Edits to a nanobody directed against fatty acid-binding protein 2

An outward-facing valine lay at the centre of a site on fatty acid-binding protein 2 from Obtectomera, surrounded by threonines, asparagines and charged residues on neighbouring strands and loops. All structures and changes in binding described here were predicted by computation, and none was measured.

Target sequence: MAFEGKVYVHDRDENFEGFVATLGLTEDKLEKLKNYKPKFKLEKNGDTYTMTSFSDSRNNVVTFKLNEEFDEAVMDGRAAKTTFTLDGNTLTQVQKFEIGTITTKREFFDDKLIATINRSGWDGTAVRYYKA

Starting nanobody sequence: QVQLVESGGGLVQAGGSLRLSCAASGLTISRYSLGWFRQAPGKEREFVAAIFSNGVTYYADSVKGRFTISRDNSKNTQYLQMNSLKPEDTAVYYCAADKSRYSISEDYINYWGQGTQVTVSS

Predicted structure:
Amino acid sequence: MAFEGKVYVHDRDENFEGFVATLGLTEDKLEKLKNYKPKFKLEKNGDTYTMTSFSDSRNNVVTFKLNEEFDEAVMDGRAAKTTFTLDGNTLTQVQKFEIGTITTKREFFDDKLIATINRSGWDGTAVRYYKA
Amino acid sequence: QVQLVESGGGLVQAGGSLRLSCAASGLTISRYSLGWFRQAPGKEREFVAAIFSNGVTYYADSVKGRFTISRDNSKNTQYLQMNSLKPEDTAVYYCAADKSRYSISEDYINYWGQGTQVTVSS
């Protein structure tokens, strides 16, 4: 798998601020998320995946199995029903909230990661680019 | 009332070992994601280790191979075994419990311990 043994470092964004603006966050949390430029790692052990996003100020670790919904604590204490699926080199994360759904598709290449974010009720698309 | 209480901190020479304990009351640890975070003076708190509800463990790169997180459900207690300690491991160590069974995020930790000091001298 292209992601194995790699750390993907945030490079640039397209319309990420547009996506963040839809989240209904307080100004303090909006500023934190706007400045969140993590390193990203995905690891597979047997049928279990561990997804890590880390920076100087924040570490987030998610463990999951494909096609198995779980409760994920996200954004300002809100909870999602989250499912991950994998098709080729693309890991799709669907987060179902009470008020809508966020879909993040992560395409893993040897030299880069491209994360595309869509949300129900928003007609924009956000893209986050990472280099390996 | 939920409480997490750390113990086992102290002063140790570089290369030495310590075992931290975190006893929980008011919650059943097997239903939580559990973790350790640490904060050195003048620095932001950082992730150290996690053990998830399904038993999967994860470690920060800086401690991988030296630290081991575990739990004993019968004692409702999690542990951090710290081996090959270095001066840069000096920090206040906090245990944490997250209601999410398969993720842990500093911003959304439900319960924190009060912290225990670990000091590693050269």

Residues were numbered sequentially along each chain, without an antibody numbering scheme. In the starting model, that valine, target Val61, touched binder Phe47, Phe52 and Tyr58, while the binder's CDR3 backbone paired with the strand carrying it. Each candidate was compared with the reference, the best design up to that point.

The first candidate carried S103D in CDR3, where serine rested against target Val62. According to the structural model, the edit greatly decreased binding. No reliable complex emerged, so new contacts could not be assigned. A carboxylate may have been costly to bury beside valine, with target Glu72 nearby.

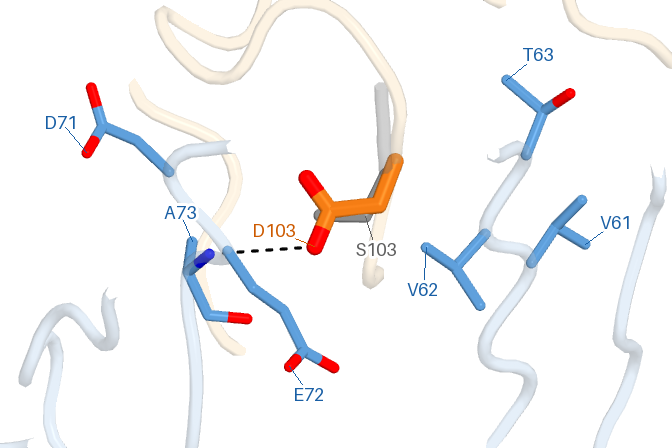
S103D near target Val62 and Glu72, with the old side chain in gray, the new one in orange and target residues in blue. Here and below, any dashes link polar atoms that lie close in one sampled model; some don't hold up in repeat predictions, and the text doesn't count them.

S100R replaced a CDR3 serine that hydrogen-bonded to the backbone of target Ala73. On introducing it, we saw essentially steady predicted binding, and the reference stood. Arginine kept the bond and leaned on Ala73, but binder Asp107 and Tyr108 lost some packing, so gains and losses may have cancelled.

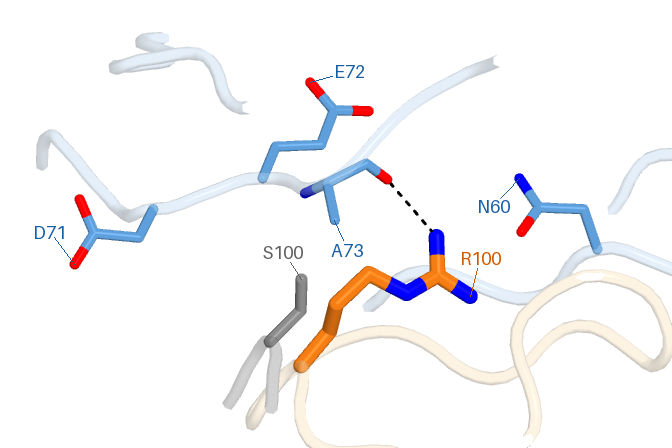
S100R beside target Asp71, Glu72 and Ala73.

S105K altered a CDR3 serine that hydrogen-bonded to target Asn60. Relative to the reference, the edit strengthened the modelled association, and it was carried forward. Lysine lay along Asn60, formed a salt bridge with target Glu72 and bonded to the Ala73 backbone. Its length and charge apparently let it reach partners on the adjacent strand that serine could not.

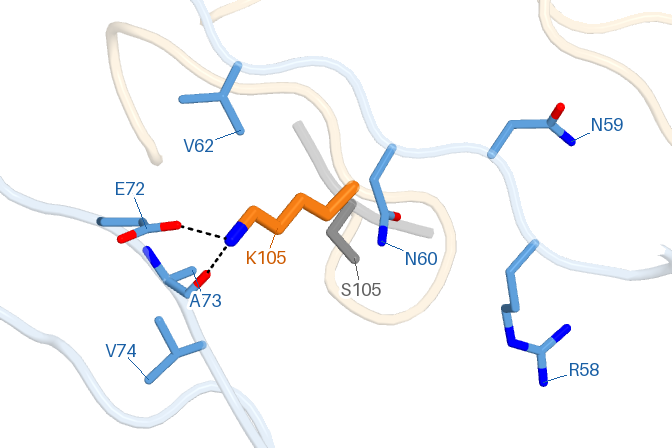
S105K with target Asn60, Glu72 and Ala73.

Y108G removed a CDR3 ring that covered target Ala73, Val74, Met75 and Gly77 and bonded to the Met75 backbone. Once the binder took on this edit, its predicted engagement was impaired, and tyrosine stayed. Glycine made no lasting contact, probably leaving this partly nonpolar patch uncovered and the CDR3 loop more flexible.

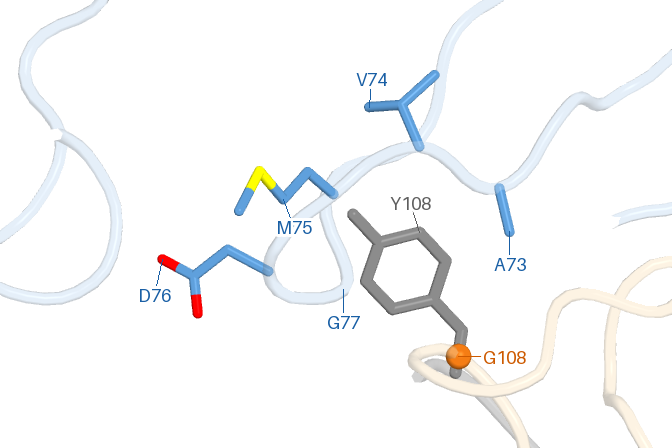
Y108G opposite the target segment from Ala73 to Gly77.

K105N exchanged the lysine that contacted target Asn60, Glu72 and Ala73. The structural model indicated decreased binding, and the edit was dropped. Asparagine still touched Asn60 but lacked the salt bridge and the bond to Ala73, as would be expected of a shorter, neutral side chain.

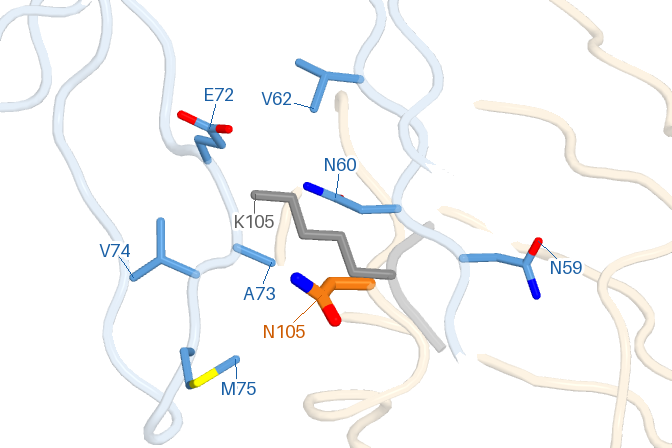
K105N near target Asn60, Glu72 and Ala73.

V56N changed a CDR2 valine that sat against target Thr48. With the edit introduced, computed binding held about steady, and the reference was unchanged. Asparagine only grazed target Thr48 and Thr63, which suggested that the valine's packing had contributed little.

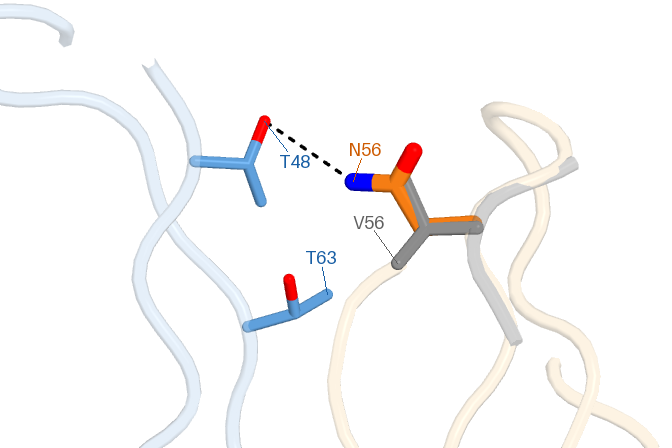
V56N beside target Thr48 and Thr63.

F52R replaced the CDR2 phenylalanine lying on target Val61 and Thr63. Relative to the reference, it severely weakened the predicted association and was rejected. The model found no dependable binding arrangement. A flexible, charged side chain was presumably a poor substitute for a flat ring over the methyl groups of these residues.

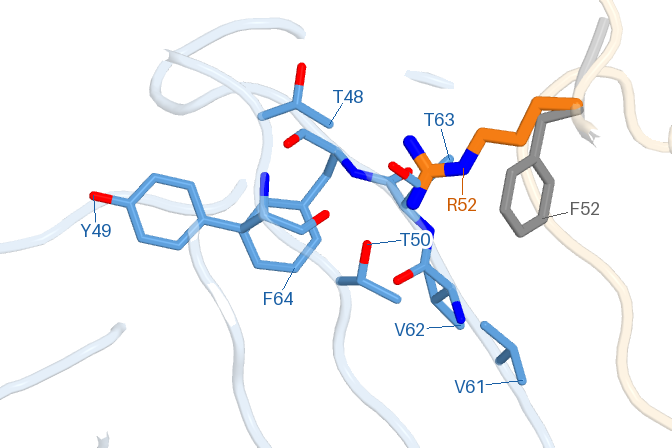
F52R overlaid on the reference pose, near target Thr50, Val61 and Thr63.

E106S shortened a CDR3 glutamate that hydrogen-bonded to target Asn59 and Asn60, partly through its main chain. With this edit, modelled engagement was enhanced, and the candidate became the reference. Serine kept the bonds to the Asn59 backbone, and binder Lys105 gained packing on target Ala73. A small polar residue may have served the strand pairing without the cost of partly burying a charge.

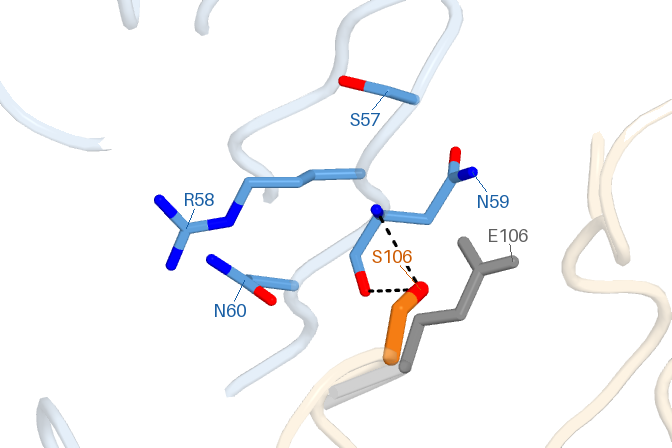
E106S with target Arg58, Asn59 and Asn60.

F52Y added a hydroxyl to the binder ring that contacted target Val61 and Thr63. According to the model, binding decreased sharply, so phenylalanine remained. No trustworthy pose was obtained. Taken with the arginine result, this suggested a snug, nonpolar space with little room for extra length or a polar tip.

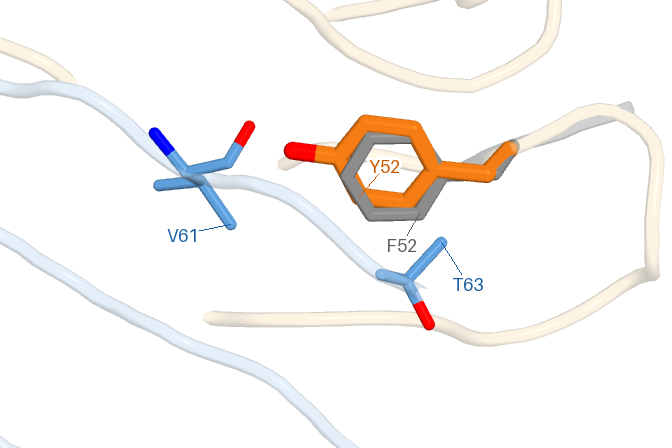
F52Y overlaid on the reference pose, facing target Val61 and Thr63.

K105N was then tried in the Ser106 background, where lysine packed against target Asn60 and Ala73, bonded to the latter's backbone and paired with Glu72. We saw looser predicted binding and retained lysine. Asparagine again touched only Asn60, implying that the reach to the adjacent strand mattered with either neighbour at binder position 106.

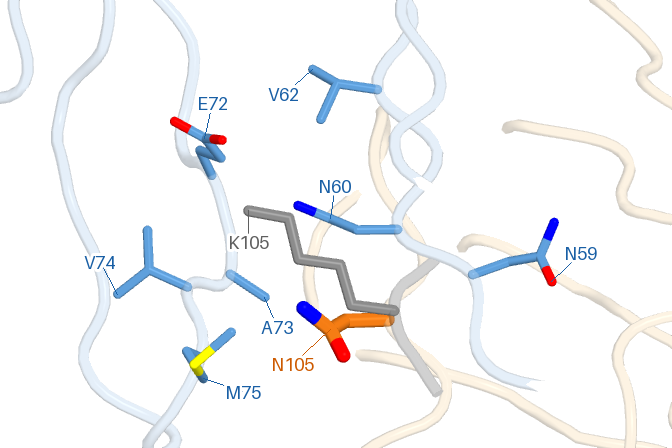
K105N in the Ser106 background, with target Asn60, Glu72 and Ala73.

Y58F removed the hydroxyl from a CDR2 tyrosine that hydrogen-bonded to target Lys41, Glu43 and Thr52 and lay across Thr50, Thr52 and Val61. Against the reference, the computed association was weakened, and the edit was discarded. Phenylalanine preserved the packing but lost the hydrogen bonds, pointing to the hydroxyl as the link to the charged edge of the site.

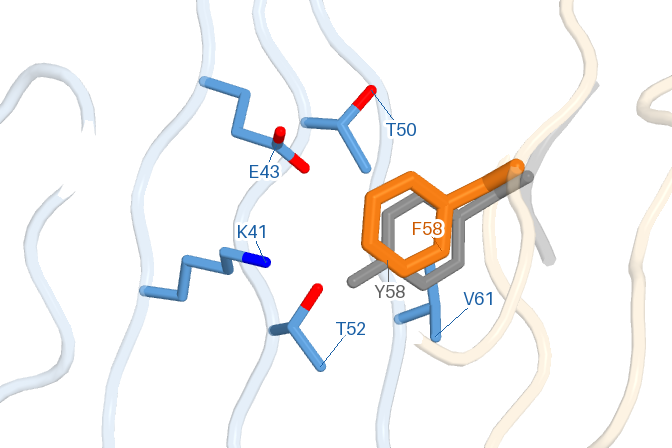
Y58F among target Lys41, Glu43, Thr50, Thr52 and Val61.

S106A took the hydroxyl from the binder serine that bonded to the target Asn59 backbone. Predicted engagement was impaired, and serine was kept. Alanine merely brushed target Arg58, Asn59 and Asn60, and the main-chain pairing with Asn59 disappeared. A new salt bridge from binder Glu44 to Arg58 evidently did not compensate. Glutamate and serine had both supported the pairing, so a hydrogen-bonding side chain may have helped hold it in place.

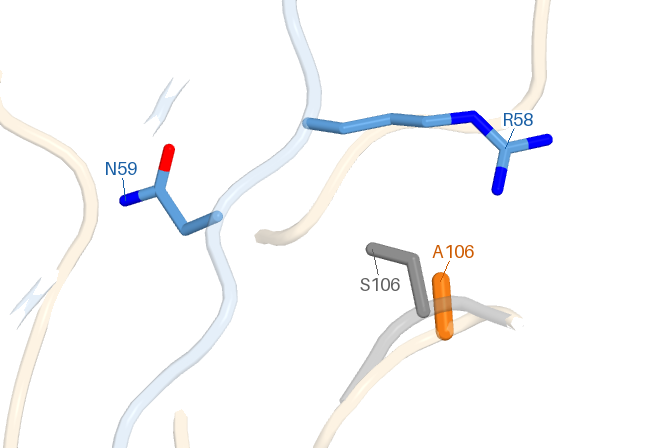
S106A beside target Arg58 and Asn59.

F52R was revisited in the Ser106 background, with the phenylalanine still resting on target Val61 and Thr63. The structural model showed a large decrease in binding, and the reference stood. Again no credible complex formed, consistent with a charged group being unwelcome at this largely nonpolar contact.

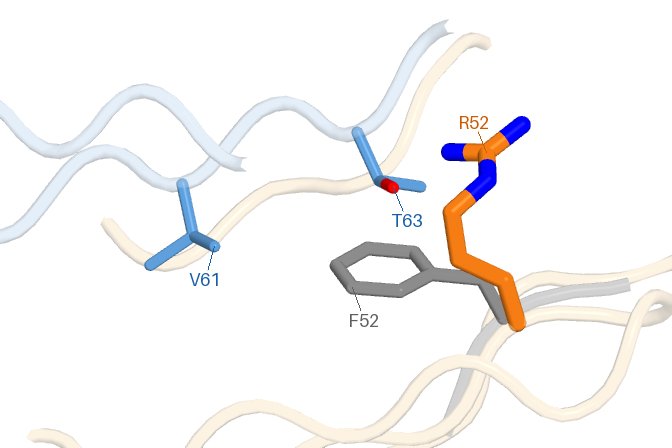
F52R overlaid on the pose of the Ser106 reference, near target Val61 and Thr63.

K105S restored the original serine in place of the lysine that engaged target Asn60, Glu72 and Ala73. Its introduction gave looser modelled binding, and it was not adopted. Like asparagine, serine touched Asn60 alone, supporting the inference that lysine's advantage came from reaching Glu72 and Ala73.

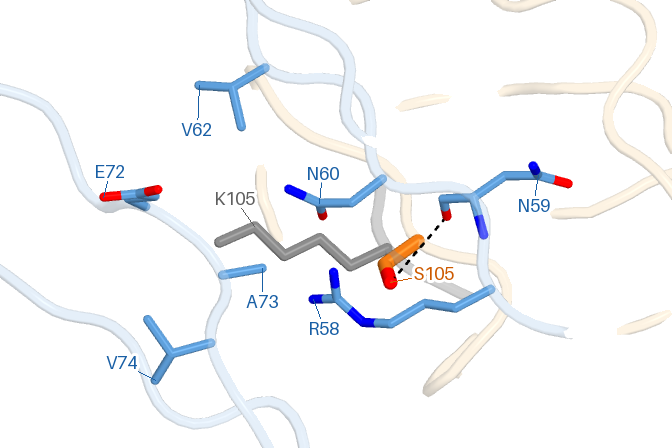
K105S with target Asn60, Glu72 and Ala73.

V56T put a hydroxyl in place of one methyl group of the binder valine that touched target Thr48. Relative to the reference, it strengthened the predicted association and was carried forward. Threonine made only glancing contact with target Thr48, Thr50 and Thr63. Elsewhere, binder Phe47 gained packing on target Phe54 and a backbone hydrogen bond with Asn59, while binder Tyr58 lost its bond to Thr52. The local contacts did not explain why threonine helped when asparagine had not.

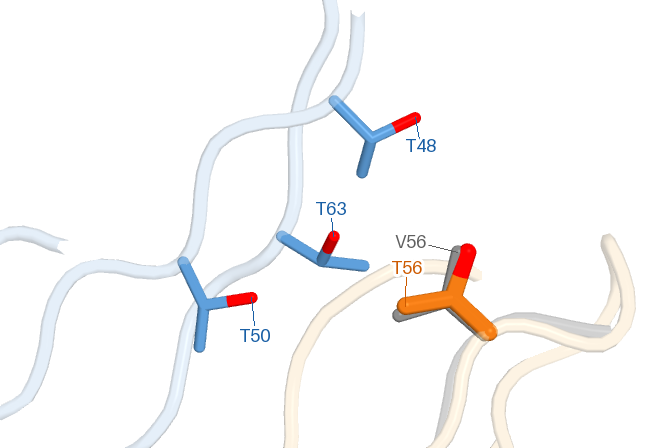
V56T near target Thr48, Thr50 and Thr63.

Y108L replaced the binder tyrosine that spanned target Ala73 through Gly77 and bonded to the Met75 backbone. When the binder took on this edit, its computed engagement was enhanced, and the candidate became the reference. Leucine gave up Met75 but still covered Ala73, Val74, Asp76 and Gly77, and binder Lys64 formed a salt bridge with target Glu43. Together with the glycine result, this suggested that the patch needed nonpolar bulk more than a ring or hydroxyl.

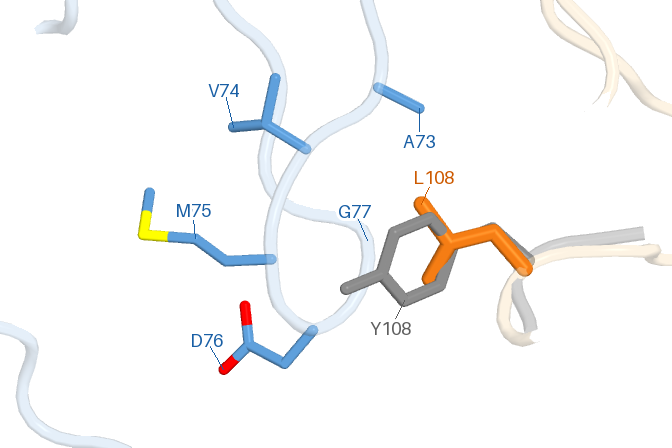
Y108L against the target segment from Ala73 to Gly77.

This candidate was the best overall, combining V56T, S105K, E106S and Y108L. Its interface was modelled with confidence, and it was predicted to bind far better than the starting nanobody.

Final nanobody sequence: QVQLVESGGGLVQAGGSLRLSCAASGLTISRYSLGWFRQAPGKEREFVAAIFSNGTTYYADSVKGRFTISRDNSKNTQYLQMNSLKPEDTAVYYCAADKSRYSIKSDLINYWGQGTQVTVSS

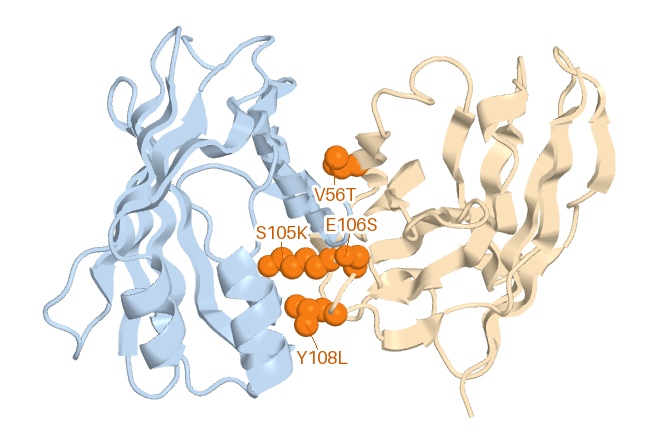
The final complex, with the target in pale blue, the binder in pale orange and side chains that differ from the start as orange spheres.

The predictions favored an aromatic core over target Val61, with phenylalanine at binder position 52 and a tyrosine at 58 whose hydroxyl reached target Lys41 and Glu43. Beside this core, binder Tyr102, Ile104 and Ser106 paired through their backbones with target Thr63, Val61 and Asn59. Small hydroxyl-bearing residues were preferred at binder positions 56, 103 and 106, a long, positive lysine at 105 to meet target Glu72, and leucine at 108 to cover target Ala73, Val74, Asp76 and Gly77. Binder Phe47 and the salt bridges from binder Asp61, Lys64 and Asp107 to target Lys41, Glu43 and Arg58 also contributed contacts, though they were never edited.

The changes most strongly disfavored were arginine or tyrosine at binder position 52 and aspartate at 103. The predictions also argued against shortening and neutralizing Lys105, removing the hydroxyl at 58 or 106, and leaving position 108 without a side chain.